User: What is the target, and where does the antibody sit on it?

Expert: It is the phage-related pyocin activator protein PrtN from Neisseriales, possibly just one domain. The antibody Fv covers a patch of helices and loops with hydrophobic and charged side chains. Every structure and binding verdict here comes from computation, not experiment.

User: Here is the target: MSRTAFLLMAQYEKPLIPLESAAADFLGISARLAKERAAAGTLPFPTMRLADSQKAPRLVHVDDLAKWIDETREDARKQWERSQV

And the starting Fv, our first template, numbered sequentially along each chain: VH: QVQLQQSGPGLVKPSQTLSLTCTVAGGSIRSRLTSWSWIRQPAGKGLEWIGRITYRGRTNYNPSLKSRVTISVDTSKNQFSLRLSSVTAEDTAVYYCARDNYMGIPAYYGMDVWGKGTTVTVSS VL: AIRMTQSPSSLSASVGDRVTITCQASQDIEKTLNWYQQKPGKAPKLLIYVASRLETGVPSRFSGSGFGTDFTFTISSLQPEDIATYYCQQSFGPYLTFGQGTKLEIK

Here is the predicted structure of the unmutated complex.
């Protein structure tokens, strides 16, 4: 478990976050758009359902969300370092 | 700077399969915030989206073409490909590949890099 | 499938004119709308994304606006190099669609 995943679990108090919550909190997009992107596989993190049903909610595991956060942070740090030359 | 290099034959006989390849240069096809699209344009007409693929193999196809379209990706060659089966004269067009890329705002995408196009003629 | 309808289909204007092209979606697409320019014999070029944001290197005379179903593309002062066909494109759903295009000519 990464440090970021631990902090996400402290915030959400569960290892699986509803897609709608992750989309609002981290992407700033509507639930409608988030569902379309999940269906297309074009979100910056994977989603899952725990049941074989289109009615089952889409969820995001904190490890996957954390991986995206950490990669984005590293990319931003590298870009910032290049601008300091 | 990413460039898209198209290859494939410009002449295809009716009922055969059209096959085109797009090679990603100056970057990696393994981009988590990118999908790779094919678009076509008959002479004097508008743009028609054919479909897309992510580097992990997730596809979406234009419903009007879905029964005849296969898009594939080969990450080891940094390439994605289009196969369109059972072609007719109505499939004569310029075919483009494009990068549908993250535009700095999550979940908002734009086709910011295009191949130069391949003129494909379906004729006996 | 989300249908995109552009108006007008063609347009003739003089250098220096303000040019306006509209695009209507058959359902609410929020801001998931892009504008492309295609010059004769060339691949399309992305000008505007997220309805209103200019792509890098695009002149400030180009602008876009809209939300939901009704979108507008504007050239504030037409230049000779703006002769092209312009396309809107939605990316809300998994199936991308373009408008039919607007051919812009200089008088």
């Amino acid at each position: 478990m990464s440090r970021t995943a631990f902090l996400l679990m402290a915030q959400y108090e569960k290892p699986l976050i509803p897609l709608e919550s992750a989309a609002a909190d981290f992407l700033g997009i509507s639930a409608r758009l988030a569902k379309e992107r999940a269906a297309a596989g074009t979100l910056p993190f994977p989603t899952m359902r725990l049941a074989d049903s289109q009615k089952a909610p889409r969820l995001v595991h904190v490890d996957d969300l954390a991986k995206w956060i950490d990669e984005t942070r590293e990319d931003a740090r590298k870009q910032w370092e290049r601008s300091q030359v | 700077q990413v460039q898209l290099q198209q290859s494939g034959p410009g002449l295809v006989k009716p009922s055969q399969t059209l096959s085109l390849t797009c090679t990603v240069a100056g970057g990696s096809i393994r981009s988590r915030l990118t999908s790779w699209s094919w678009i076509r344009q008959p002479a004097g007409k508008g743009l028609e989206w054919i479909g897309r693929i992510t580097y992990r193999g997730r596809t979406n196809y234009n419903p009007s073409l879905k029964s005849r379209v296969t898009i594939s990706v080969d990450t080891s060659k940094n390439q994605f490909s289009l196969r369109l089966s059972s072609v007719t004269a109505e499939d004569t067009a310029v075919y483009y590949c494009a990068r549908d890329n993250y535009m700095g705002i999550p979940a908002y995408y734009g086709m910011d890099v295009w191949g130069k196009g391949t003129t494909v003629t379906v004729s006996s | 499938a989300i249908r995109m309808t552009q108006s007008p289909s063609s347009l003739s204007a003089s250098v220096g004119d303000r040019v306006t092209i509209t695009c209507q979606a058959s359902q609410d697409i929020e801001k998931t709308l892009n504008w492309y320019q295609q010059k004769p014999g060339k691949a399309p070029k992305l000008l505007i994304y997220v309805a209103s944001r200019l792509e890098t290197g695009v002149p400030s005379r180009f602008s876009g606006s809209g939300f939901g179903t009704d979108f507008t593309f504007t050239i504030s002062s037409l230049q000779p190099e703006d002769i092209a066909t312009y396309y809107c494109q939605q990316s809300f759903g998994p199936y991308l669609t373009f408008g039919q295009g607007t051919k812009l000519e200089i008088k």

What happens with heavy A107T and Y108G plus light D28L and G93W?

Expert: Heavy Ala107 and Tyr108 pack against target Ile29, Arg37 and Leu33 between them. Light Asp28 forms a salt bridge with target Arg32, and light Gly93 grazes Glu36 and Arg37. Predicted affinity is far lower. No reliable pose emerges, so the cause is uncertain, though losing both a ring and a charge could be costly.

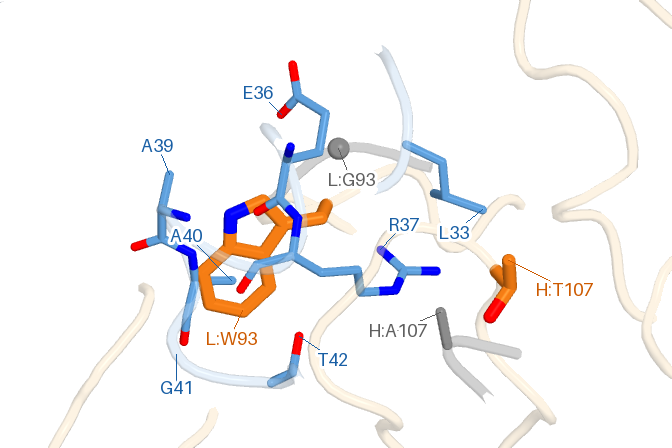
Light G93W and heavy A107T on the earlier pose near target Leu33, Glu36 and Arg37, with old side chains gray, new ones orange and target residues blue. In every panel, a dashed line is a polar contact in that particular model; only those that persist from model to model count as bonds in the text.

User: What about heavy N60D with light D28L, T32S and S91E?

Expert: Heavy Asn60 brushes target Ala40. On the light chain, Asp28 pairs with target Arg32, Thr32 rests on Leu33, and the Ser91 backbone hydrogen-bonds to Arg37. This is a much poorer predicted binder. Its pose is unresolved, and no single mutation can be blamed.

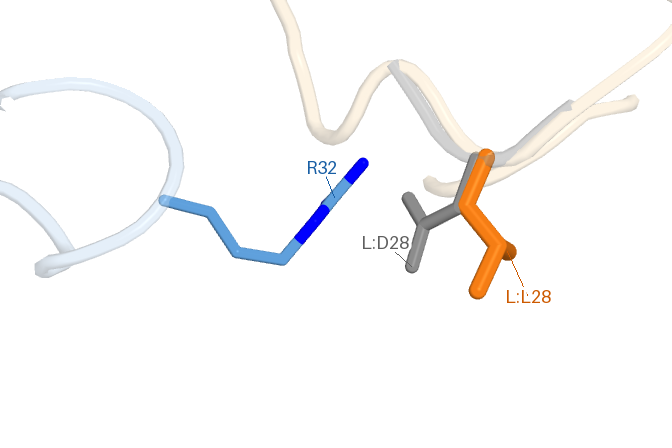
Light D28L on the earlier pose, beside target Arg32.

User: And heavy L33F and Y109D with light T32N and F92L?

Expert: Heavy Leu33 touches target Pro44, while heavy Tyr109 lies against Arg37 and bonds to the Thr42 backbone. Light Thr32 meets target Leu33, and light Phe92 spans Arg32, Leu33 and Glu36. The predicted effect is strongly negative. There is no dependable pose, but removing two aromatic rings may strip away important packing.

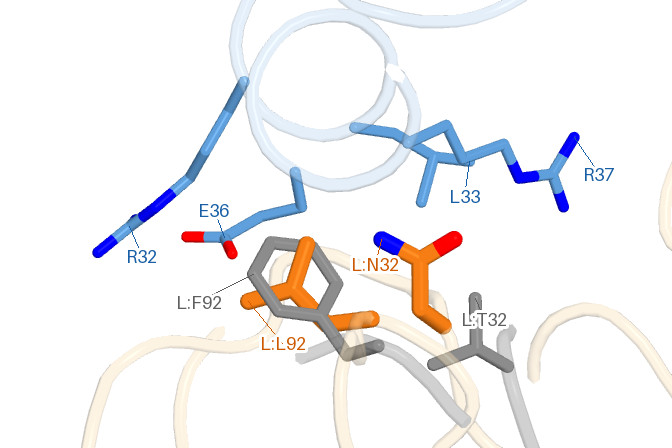
Light F92L and T32N by target Arg32, Leu33, Glu36 and Arg37.

User: How do heavy T54I and light E30M fare?

Expert: Heavy Thr54 skims target Gly41, and light Glu30 bonds to Ser30 and pairs with Arg32. The design is predicted to bind far more weakly. The pose is uncertain, but methionine cannot form that salt bridge, making it the likelier culprit.

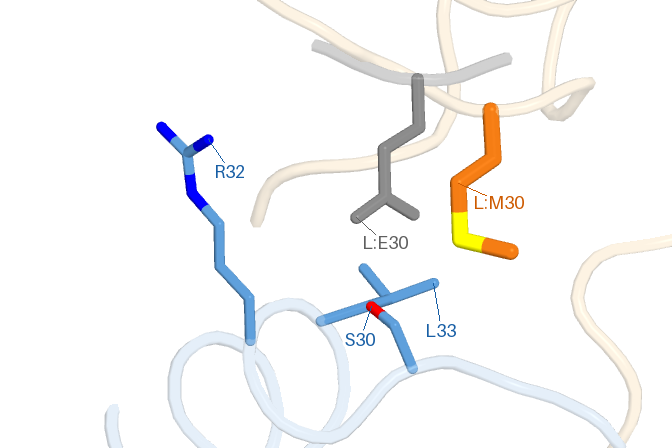
Light E30M near target Ser30, Arg32 and Leu33.

User: What do heavy S35N and R56N do?

Expert: Neither original residue touches the target consistently. The pair is predicted to boost binding, and this design becomes the template. The asparagines only graze target Thr42 and Gly41. Heavy Arg52 gains packing on Thr42 and heavy Arg32 on Pro44, but packing on Leu27 and Ile29 is lost, so the contacts offer no clear explanation.

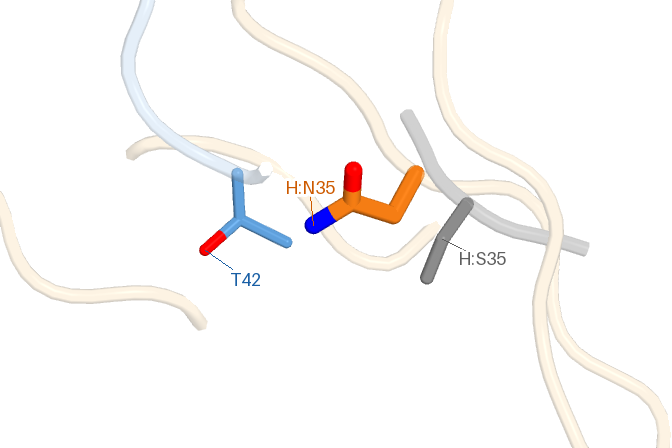
Heavy S35N beside target Thr42.

User: What about heavy P106R and Y109I?

Expert: Heavy Pro106 now just skirts target Leu27 through Ile29, and heavy Tyr109 still meets Arg37 and Thr42. Predicted affinity is about unchanged, so the template stays. Arg106 packs on target Leu27 and Trp68, while Ile109 hardly reaches Arg37. Gain and loss may cancel.

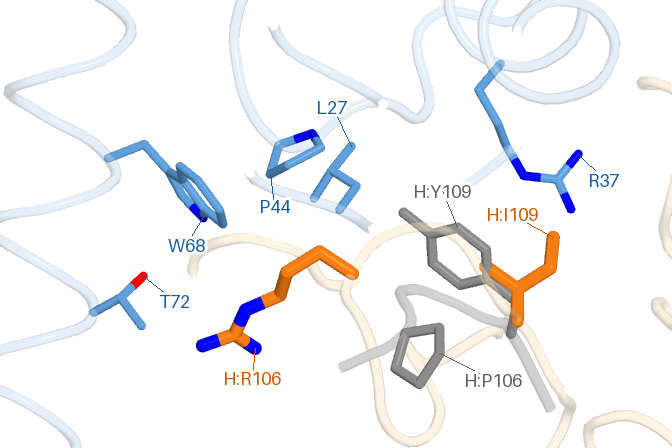
Heavy P106R and Y109I near target Leu27, Arg37 and Trp68, with the old binder laid onto the new pose.

User: And heavy Y109K with light F92I?

Expert: The heavy tyrosine lies against target Arg37, and the light phenylalanine covers Arg32, Leu33 and Glu36. These mutations are predicted to diminish binding sharply. No trustworthy pose results. Lysine might repel Arg37, and isoleucine may cover less of the helix.

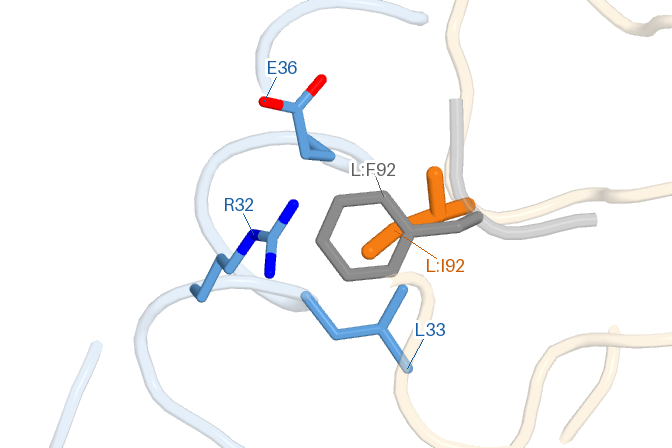
Light F92I by target Arg32, Leu33 and Glu36.

User: What comes of heavy L33N and R58Q?

Expert: Heavy Leu33 lightly touches target Pro44 and Trp68. Heavy Arg58 bonds to the Ala39 backbone and packs on Gly41. The design is a better predicted binder and takes over as template. Asn33 only brushes Pro44, but Gln58 bonds to the backbones of both Ala39 and Ala40. Heavy Arg32 gains a salt bridge to target Asp75 and moves away from the like-charged Lys67, and packing on Leu27 and Ile29 returns. That resettling may explain the gain.

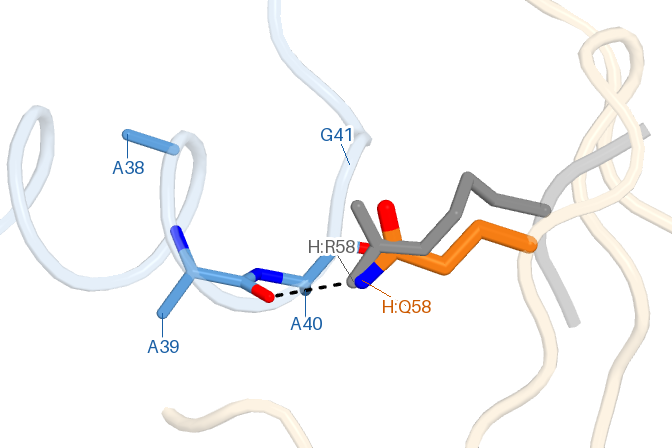
Heavy R58Q near target Ala39, Ala40 and Gly41.

User: How about light T32D and P94I?

Expert: Light Thr32 rests on target Leu33, and light Pro94 grazes Glu36 and Ala40. The predicted effect is roughly neutral, and the template is kept. Asp32 pairs with target Arg37, and Ile94 packs on Ala39 and Ala40. Heavy Pro106 and Ala107 lose their packing, which perhaps offsets those gains.

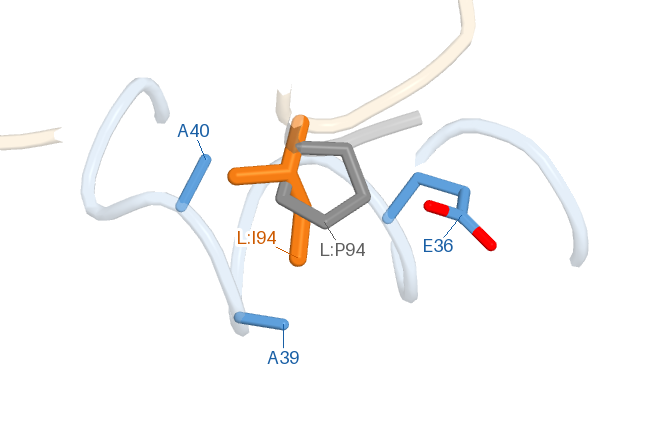
Light P94I near target Glu36, Ala39 and Ala40.

User: And heavy R32D, Y55R and Y109F with light F92L?

Expert: Heavy Arg32 bridges target Glu71 and Asp75, heavy Tyr55 brushes Leu43 and Pro44, and heavy Tyr109 holds Thr42. Light Phe92 covers target Arg32, Leu33 and Glu36. Predicted affinity is much lower. Heavy Asp32 now faces Glu71, acid against acid, a probable penalty. Heavy Phe109 packs on Arg37 and Thr42, but heavy Arg55 finds no stable partner, light Leu92 loses its packing, and light Glu30 loses its salt bridge.

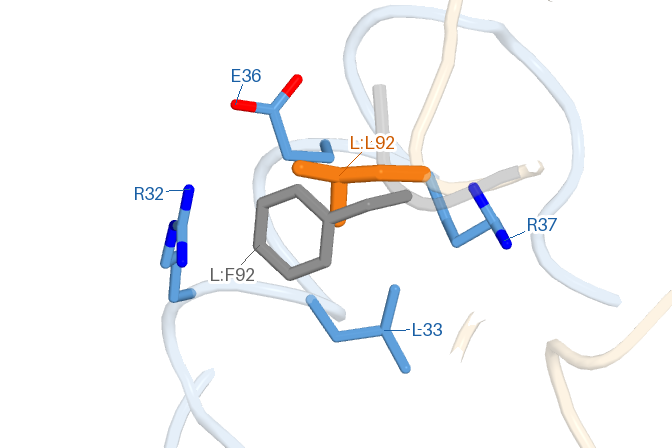
Light F92L by target Arg32, Leu33, Glu36 and Arg37.

User: What about heavy R32G with light F92Y?

Expert: These replace the arginine paired with target Glu71 and Asp75, and the ring lying across the target's Arg32 helix. The design is predicted to bind much more weakly. Light Tyr92 keeps that packing and hydrogen-bonds to target Arg32, whereas heavy Gly32 merely skims Pro44. The missing salt bridges are the likelier cause, though heavy Pro106 and Ala107 also shift.

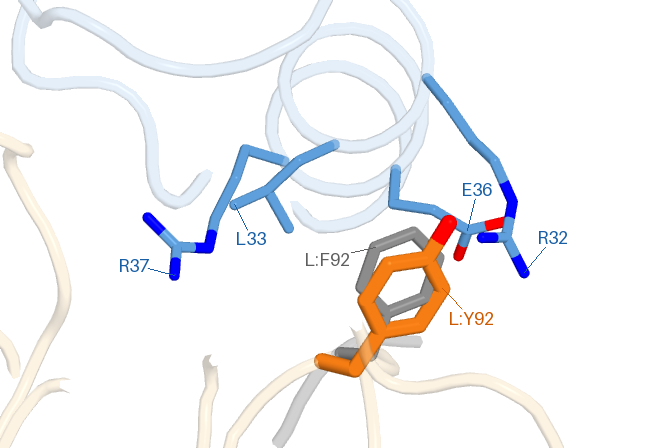
Light F92Y by target Arg32, Leu33, Glu36 and Arg37.

User: What do heavy Q58I and A107Q do?

Expert: Heavy Gln58 bonds to the target's Ala39 and Ala40 backbones, and heavy Ala107 packs on Ile29 and Arg37. Predicted binding hardly moves, leaving the template in place. Ile58 gives up those bonds, while Gln107 keeps alanine's contacts and adds Leu43. The changes may balance, or both positions may be tolerant.

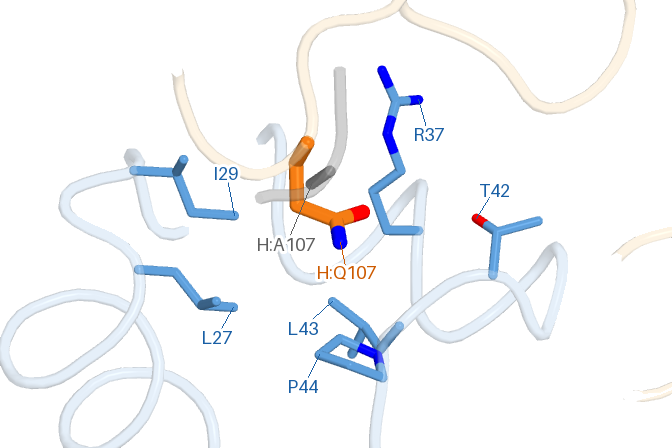
Heavy A107Q among target Ile29, Arg37 and Leu43.

User: And light E30Q with G93R?

Expert: Light Glu30 engages target Ser30 and Arg32, while light Gly93 grazes Glu36 and Arg37. The predicted effect is heavily negative. Gln30 keeps the Ser30 bond but loses the salt bridge, and Arg93 forms a new one with Glu36. The charge at light 30 may be crucial, or light 93 may need glycine's flexibility.

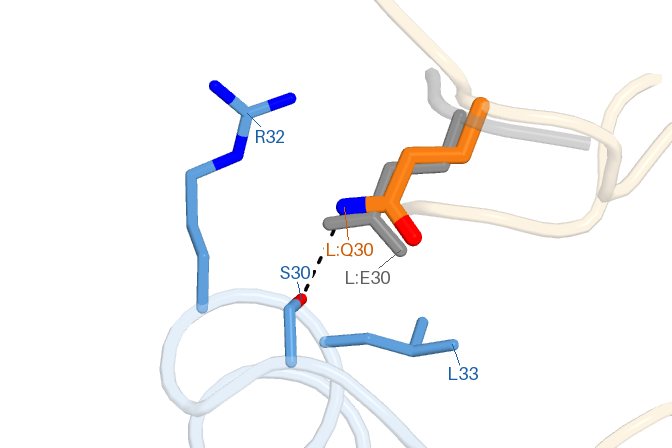
Light E30Q near target Ser30, Arg32 and Leu33.

User: How about heavy Q58S and Y109F with light T32V and P94I?

Expert: Heavy Gln58 and Tyr109 bond to the target backbone at Ala39, Ala40 and Thr42. Light Thr32 rests on Leu33, and light Pro94 brushes Glu36 and Ala40. The design is predicted to bind more tightly and becomes the template. Ser58 makes little contact, Phe109 packs on Arg37 and Thr42, and Val32 stays on Leu33. Ile94 covers Ala39 and Ala40, and its backbone bonds to Glu36, using an amide hydrogen that proline lacks. Better hydrophobic packing plausibly helps, though no mutation is isolated.

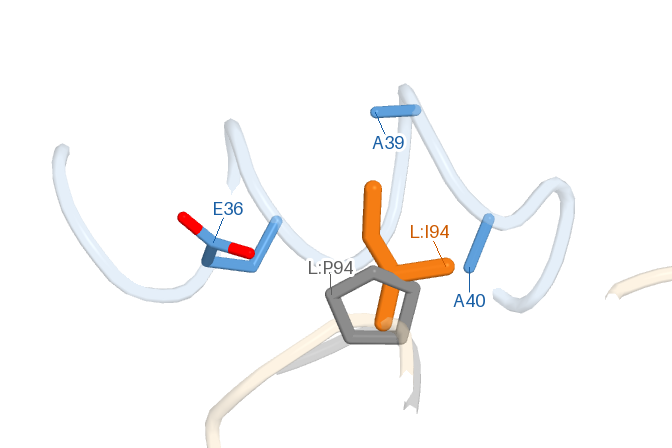
Light P94I near target Glu36, Ala39 and Ala40.

User: What happens with heavy N60F and F109T?

Expert: Heavy Asn60 packs on target Ala40, and heavy Phe109 on Arg37 and Thr42. This is a far poorer predicted binder. Phe60 reaches Ala39 as well as Ala40, but Thr109 has no lasting contact, which suggests that position needs more bulk.

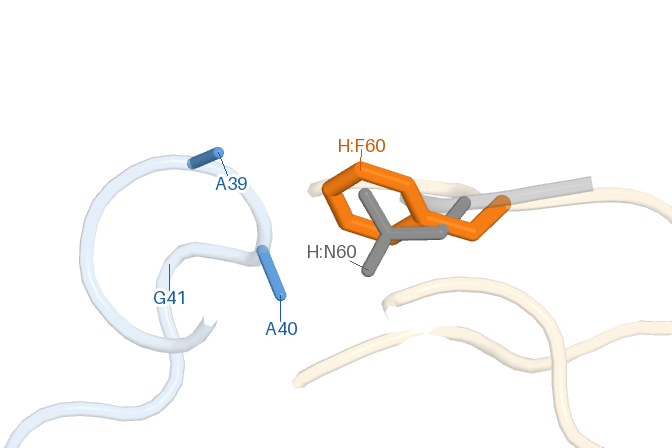
Heavy N60F near target Ala39, Ala40 and Gly41.

User: And heavy P106A with light F92L?

Expert: Heavy Pro106 sits on target Leu27, and light Phe92 on Arg32, Leu33 and Glu36. Predicted affinity is lower. Both replacements keep those contacts, yet light Asp28 and Glu30 lose their salt bridges to target Arg32. The ring may help hold that arginine in position.

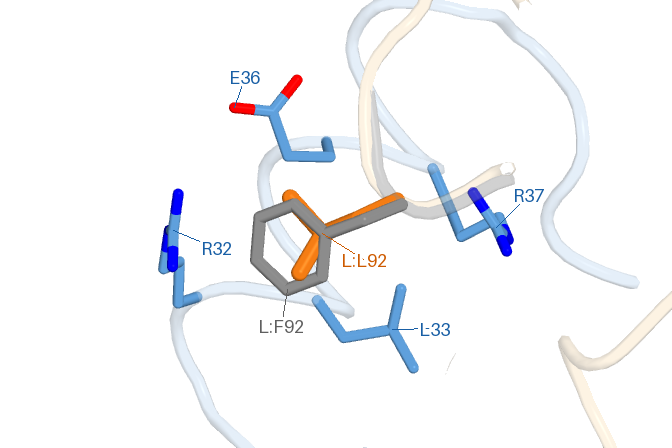
Light F92L by target Arg32, Leu33, Glu36 and Arg37.

User: Which design comes out best?

Expert: The one carrying heavy L33N, S35N, R56N, R58S and Y109F with light T32V and P94I. It is a far better predicted binder than the start, with a confidently modelled interface.

Its sequence is: VH: QVQLQQSGPGLVKPSQTLSLTCTVAGGSIRSRNTNWSWIRQPAGKGLEWIGRITYNGSTNYNPSLKSRVTISVDTSKNQFSLRLSSVTAEDTAVYYCARDNYMGIPAYFGMDVWGKGTTVTVSS VL: AIRMTQSPSSLSASVGDRVTITCQASQDIEKVLNWYQQKPGKAPKLLIYVASRLETGVPSRFSGSGFGTDFTFTISSLQPEDIATYYCQQSFGIYLTFGQGTKLEIK

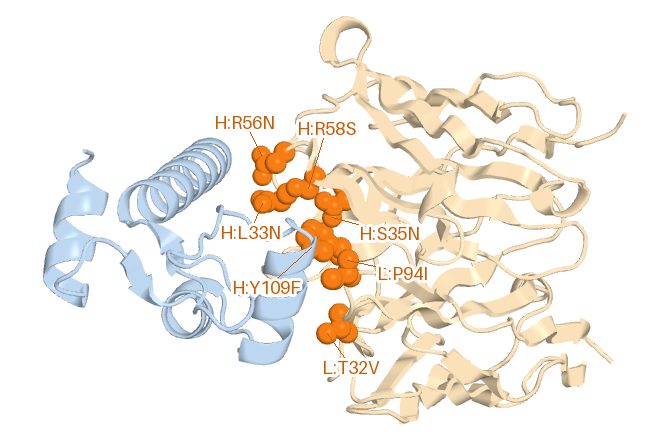
The whole final complex, with the target pale blue, the binder pale orange and side chains that differ from the start as orange spheres.

User: What does this target want from a binder?

Expert: The predictions favor two charge anchors: acids at light 28 and 30 around target Arg32, and arginine at heavy 32 facing Glu71 and Asp75.

Between them, they favor hydrophobic packing. That means phenylalanine at light 92 across target Arg32, Leu33 and Glu36, and a bulky nonpolar residue at heavy 109 against Arg37 and Thr42. Heavy Pro106, Ala107 and Tyr108 and light Val32 cover target Leu27, Ile29 and Leu33, and light Ile94 covers Ala39 and Ala40. Backbone groups at heavy 107 and light 91 and 92 hold Arg37, while heavy 58 appears flexible in what it accepts.

They argue against neutralizing or reversing either anchor, replacing the light 92 ring with an aliphatic side chain, enlarging light Gly93, or putting a small or charged residue at heavy 109. Every design combines mutations, so each single-position preference remains an inference.